# Fitting a minibinder to a Bacillus SLAP domain protein

The surface in question belongs to a SLAP domain-containing protein from Bacillus taeanensis. It combines helices, strands and loops, with hydrophobic side chains bordered by charged ones. A 76-residue minibinder covers it, mostly with its second helix.

Target: MMKQELVYEPTWKRVLSEQDHDLIEKIFERTPPPTEGEIQFIPIRAAYNHRGDLIATALIQNSKNSSFSVYELTLIYKENGTELAKHVFTIPRLHIPPHTTMPWSFLFPKEAQDKKASLIEWELVWEPAMKG

Starting binder: QKKKKKKIKITLSNGKTFEVDLEDFDNFDEVYDYLADEVREIFKDYSDEEIEDLIEQVEQALLILQLFRYYDFFNQ

Predicted complex (target, then binder):
Amino acid sequence: MMKQELVYEPTWKRVLSEQDHDLIEKIFERTPPPTEGEIQFIPIRAAYNHRGDLIATALIQNSKNSSFSVYELTLIYKENGTELAKHVFTIPRLHIPPHTTMPWSFLFPKEAQDKKASLIEWELVWEPAMKG
Amino acid sequence: QKKKKKKIKITLSNGKTFEVDLEDFDNFDEVYDYLADEVREIFKDYSDEEIEDLIEQVEQALLILQLFRYYDFFNQ
């Protein structure tokens, strides 16, 4: 059984303070057991910026035996089962090795949002492109 | 009363470092717009793909700083 490893993308590594590292490590250590073969998103924090974009920061948990790349990935921001935002992401610099967890901040433009979020108890889910 | 750093430093993968005084801006969106313009000008001879990669690094760095360290800086 493969253990999850916490890894930072280089930009994250360069900018994080020691206190930021400690916070993220605590969240990682409390992450639920991985579901083998799945991609899961563990919430860290969500906020609005000045322009009204929704920023959702999460740990991306790759429990596959292969790398996960963010290419035309549809993410849905939900609260209490309700979709509040949906956006397609392509992030060439982000490659998540097998059994690796990496943090990332996702920006949902205002036009990709359906309703104002409470920012409390939210989740990110990804939508496979082949779903009918 | 919290003491907040007003200057931030962002270092890109190619070694370029930007120093920005947050007091010169009204919000993080303006900081992003400024730095993205600087990247496009300074590295105008790079390919479009390379420039977009550097701008993505700026975006992520600012999102991290905004959410983890300076979330209240522009909140008035």

Every structure here, and every verdict on binding, is computed rather than measured. Each change is made to the binder, starting from the running best.

## 1. E56R, A61N, L67K, F68Y

Problem: E56 rests against target R93, A61 grazes target T11 and V15, L67 lies on target R45 and I55, and F68 nestles among target W12, L23, I44 and their neighbours. Do these four changes make a better predicted binder?

Solution: No, a far worse one, with no reliable pose. Placing positive charges beside target arginines may contribute, but no single change can be blamed.

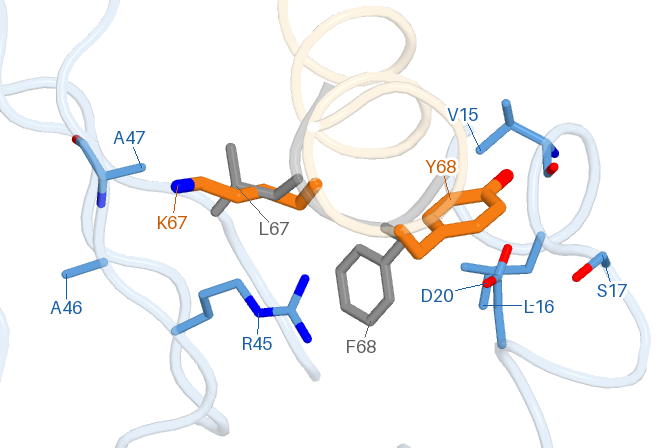
F68Y and L67K overlaid on the earlier pose near target D20 and R45, with old side chains gray, new ones orange and target residues blue. Here and below, any dashes link polar atoms that lie close in one sampled model; the text counts only contacts that most of the models share.

## 2. E56T, Q60Y

Problem: E56 contacts target R93, while Q60 hydrogen-bonds to target W12 and the S105 backbone. Is this variant predicted to bind less or more avidly than the running best?

Solution: Less avidly. The pose shifts, T56 hardly reaches R93, and Y60 leans on that arginine. Losing glutamine's hydrogen bonds is a plausible cause.

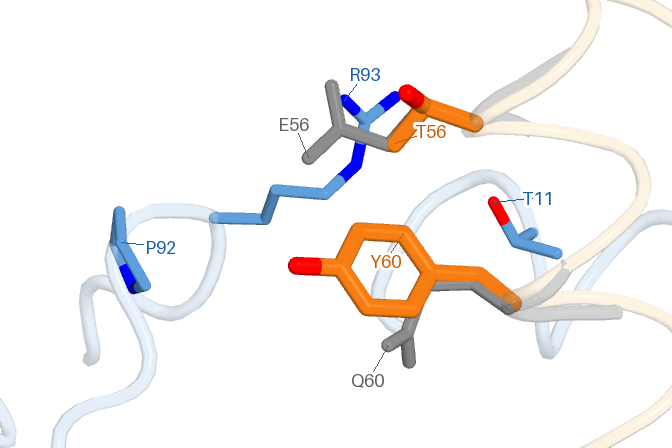
Q60Y and E56T near target T11 and R93, with the old binder overlaid on the new pose.

## 3. D33E, E59R, L63Q, L67V

Problem: D33 forms a salt bridge with target R51, and E59 skims target L107. L63 covers target I55 and S105, and L67 target R45 and I55. Does this variant retain less predicted affinity?

Solution: No, about the same. E33 and R59 make no lasting contact, but Q63 and V67 cover the same residues as before, which may suffice. The running best stays.

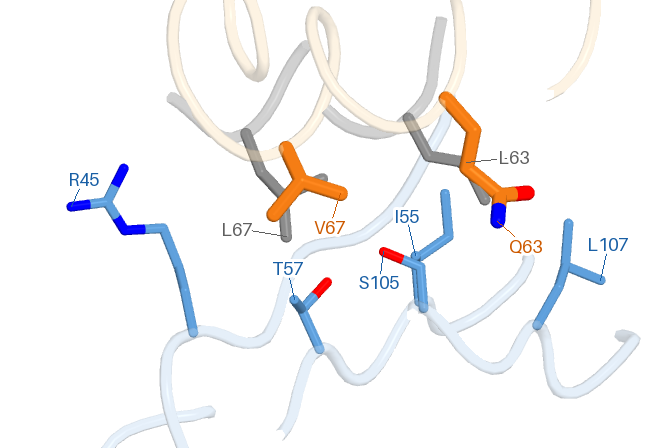
L67V and L63Q beside target R45, I55 and S105.

## 4. L63D

Problem: L63 sits on target I55 and S105. Does aspartate improve predicted binding?

Solution: No, it weakens it. D63 loses both contacts. Since glutamine kept them, aspartate is probably too short, and its charge ill-suited to an isoleucine neighbour.

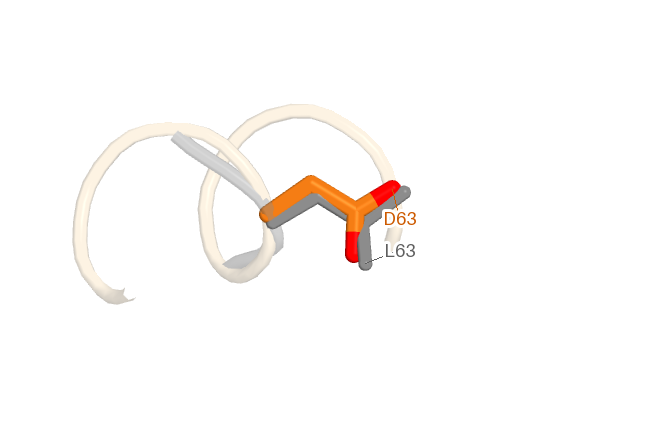
L63D, with the old binder overlaid on the new pose and no target residue close enough to draw.

## 5. D29N, E56D, Q57Y, Q60N

Problem: D29 binds the target's N49–R51 segment through hydrogen bonds and a salt bridge. E56 touches target R93, and Q57 and Q60 hydrogen-bond to target R14 and W12, respectively. Should we expect weaker or stronger binding?

Solution: Far weaker, and the model finds no dependable pose. Disturbing several polar anchors together is the likely reason.

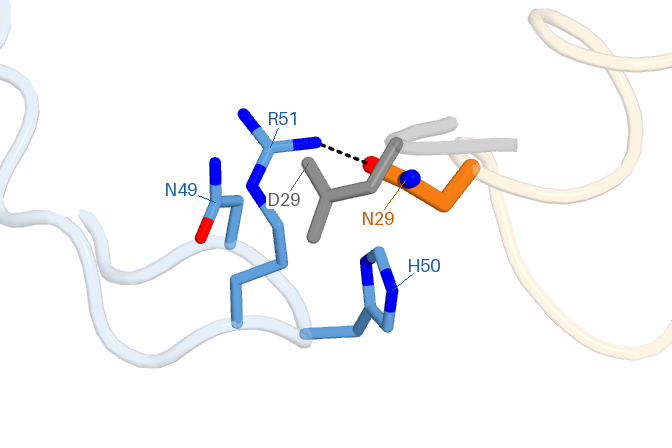
D29N beside target N49, H50 and R51.

## 6. L12F

Problem: L12, in the binder's first strand, just brushes target R14. Does phenylalanine cost predicted affinity?

Solution: Yes, it does. F12 still only brushes R14, and binder Y71 picks up target R45. These contacts do not explain the loss.

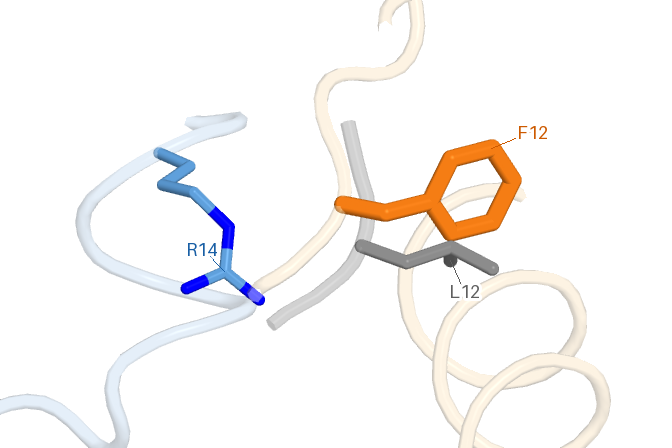
L12F near target R14.

## 7. D53Y

Problem: D53 forms a salt bridge with target R93. Does tyrosine make a better predicted binder?

Solution: No, a worse one. Y53 lies against R93, but a neutral ring apparently cannot replace the charge pairing.

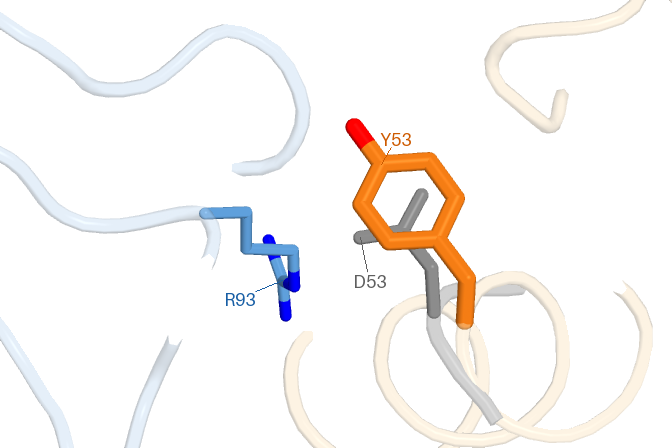
D53Y beside target R93.

## 8. I64W

Problem: I64 rests on target W12 and V15. Does the variant bind less or more avidly in the model?

Solution: Less avidly. W64 reaches further, to target L16, D20 and I24, but binder F68 loses target W12, D20 and I24. The larger ring seems to crowd out its neighbour.

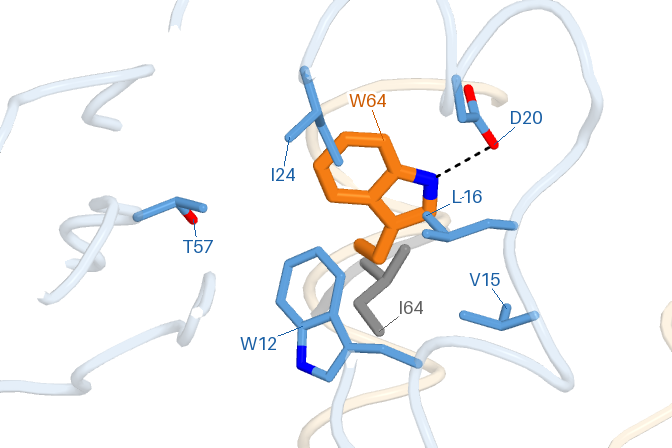
I64W among target W12, V15, L16, D20 and I24.

## 9. E59Q

Problem: E59 skims target L107. Does glutamine lower the predicted affinity?

Solution: No, it raises it, and this variant becomes the running best. Q59 touches L107 just as lightly, so contacts offer no explanation. Removing a charge beside a hydrophobic residue may help.

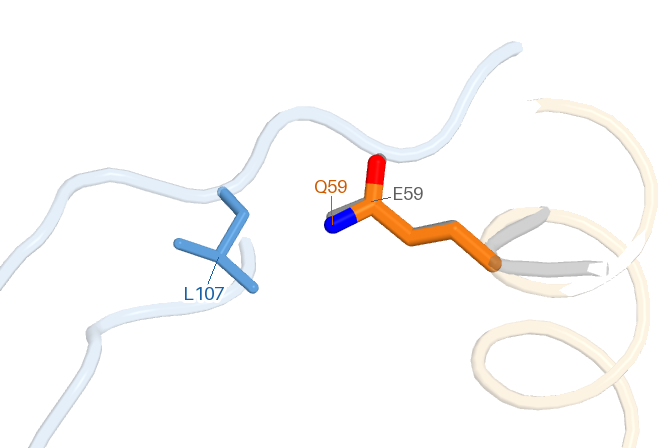
E59Q near target L107.

## 10. D26N, E49A, L63A, R69K

Problem: D26 and E49 have no lasting target contact, and L63 covers target I55 and S105. R69 pairs with target D20 and hydrogen-bonds to the target's V15 backbone. Is this a better predicted binder?

Solution: No, a worse one. A63 scarcely reaches its partners, and K69 drops both bonds, only grazing target S17. Either loss could matter.

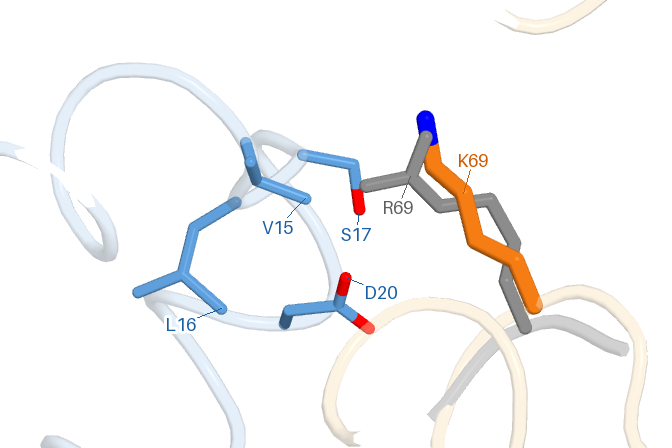
R69K near target V15, S17 and D20.

## 11. S47P, L63A

Problem: S47 sits in a loop with no persistent target contact, while L63 lies on target I55 and S105. Is predicted binding weaker or stronger?

Solution: Much weaker. A63 leaves I55 and barely meets S105, again suggesting that short side chains fit poorly here. Proline could also strain the loop.

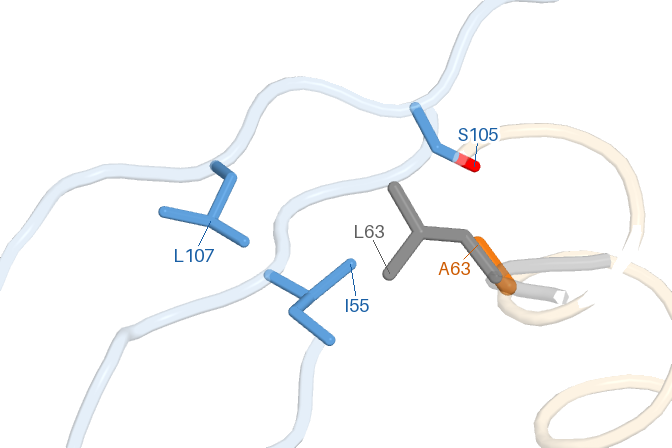
L63A near target I55, S105 and L107.

## 12. I42E, E52A, R69Q, N75D

Problem: Of these four, only R69 steadily engages the target, at D20 and the V15 backbone. Does the variant retain less predicted affinity?

Solution: No, it holds more, and all four changes are carried forward. Q69 hydrogen-bonds to both partners, so a positive charge seems unnecessary. The other three remain out of contact, and the credit cannot be divided.

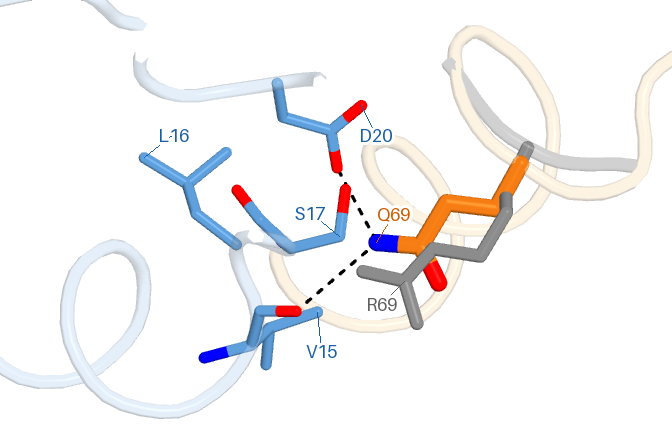
R69Q beside target V15 and D20.

## 13. L12Q, Q57W

Problem: L12 brushes target R14, while Q57 hydrogen-bonds to it and touches target R93. Do these changes improve predicted binding?

Solution: No, they make it far worse. Q12 stays marginal. W57 gains target T11 but loses the hydrogen bond to R14, and binder D53 loses its salt bridge to R93. Tryptophan's bulk may be responsible.

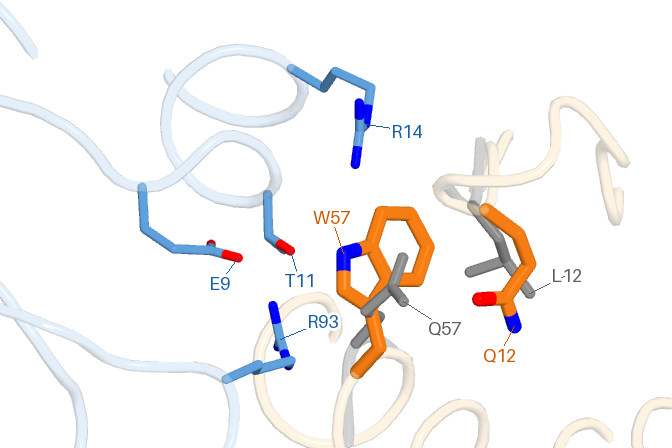
Q57W and L12Q near target T11, R14 and R93.

## 14. A61R

Problem: A61 grazes target T11 and V15. Is the arginine variant expected to bind less or more avidly?

Solution: Far less avidly. R61 presses on target T11 and brings positive charge near target R14, which loses its hydrogen bond to binder Q57. Repulsion and crowding are likely causes.

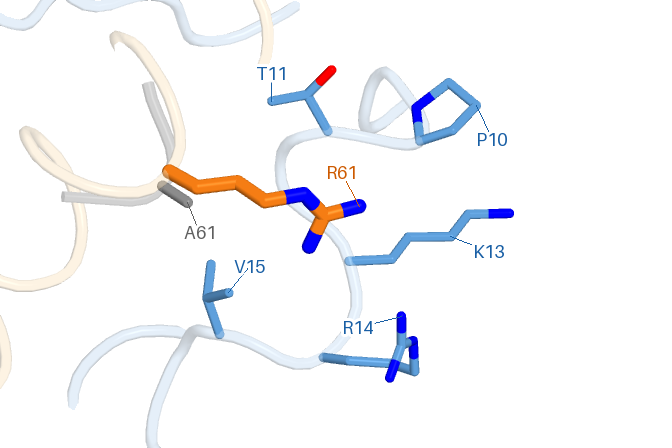
A61R near target T11, R14 and V15.

## 15. T11D, D33Y

Problem: Binder T11 lies against target R14 and bonds to it through the backbone, and D33 pairs with target R51. Does predicted affinity fall?

Solution: Yes, steeply. D11 keeps only the backbone bond, and Y33 trades the salt bridge for a hydrogen bond and packing. Variant 3 tolerated losing that bridge, so its loss alone seems an incomplete explanation.

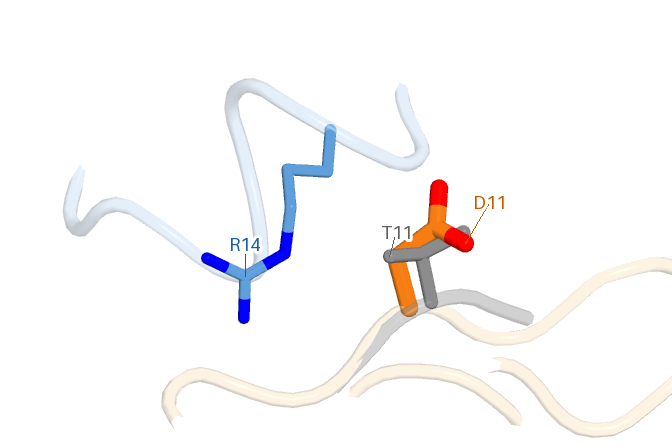
T11D beside target R14.

## 16. F68Y

Problem: F68 now contacts target W12, D20, L23, I44, R45 and T57. Does adding a hydroxyl make a better predicted binder?

Solution: No, a worse one. Y68 keeps only L23. This largely hydrophobic pocket probably lacks room for the polar group.

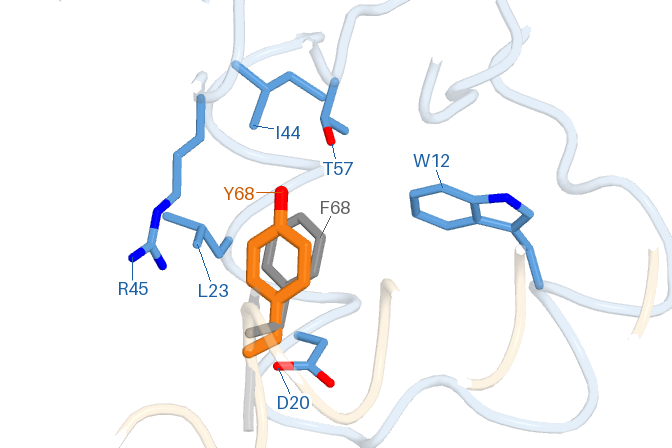
F68Y among target W12, L23, I44 and T57.

## 17. K3R, K6I, A61S, Q69G

Problem: K3 and K6 make no steady target contact, A61 grazes target T11 and V15, and Q69 bonds to target D20 and the V15 backbone. Is modelled binding weaker or stronger?

Solution: Weaker. S61 still grazes the same residues, but G69 loses both hydrogen bonds and may loosen the helix, making it the likeliest suspect.

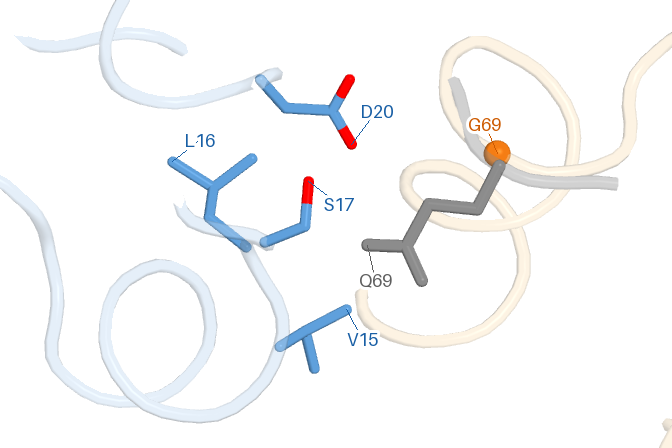
Q69G near target V15 and D20.

## 18. A61V, Y71P

Problem: A61 lightly touches target T11 and V15, and Y71 has no lasting target contact. Does this variant retain less predicted affinity?

Solution: No, it holds more, and both changes are kept. V61 remains a light contact, P71 stays clear, and binder L67 regains target R45. The contacts do not clearly account for the gain.

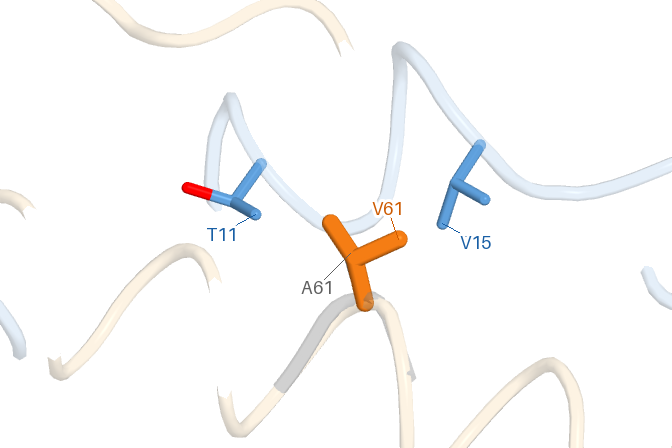
A61V near target T11 and V15.

## What this target wants

Variant 18 is the best overall, carrying I42E, E52A, E59Q, A61V, R69Q, Y71P and N75D. Its interface is modelled with confidence, and its predicted binding is far better than the starting design's.

Final binder: QKKKKKKIKITLSNGKTFEVDLEDFDNFDEVYDYLADEVREEFKDYSDEEIADLIEQVQQVLLILQLFQYPDFFDQ

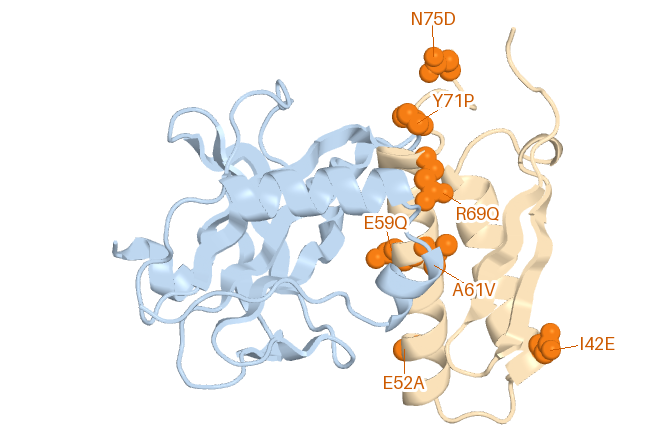
The final complex, with the target pale blue, the binder pale orange and changed side chains as orange spheres.

The predictions favor a hydrophobic centre on the binder's second helix: phenylalanine at 68 against target L23 and I44, isoleucine at 64 on target W12 and V15, and side chains at 63 and 67 long enough to reach target I55.

Around that centre, they favor aspartate at 53 facing target R93, and the best design keeps aspartates at 29 and 33 facing target R51. Glutamines at 57, 60 and 69 supply hydrogen bonds to target R14, W12 and D20, respectively. Position 59 prefers glutamine to glutamate, and 61 accommodates a small nonpolar residue.

The predictions discourage positive charge near target R14, short side chains at 63, a hydroxyl on the ring at 68, and new aromatic bulk at 12, 53 or 64, even when it adds contacts.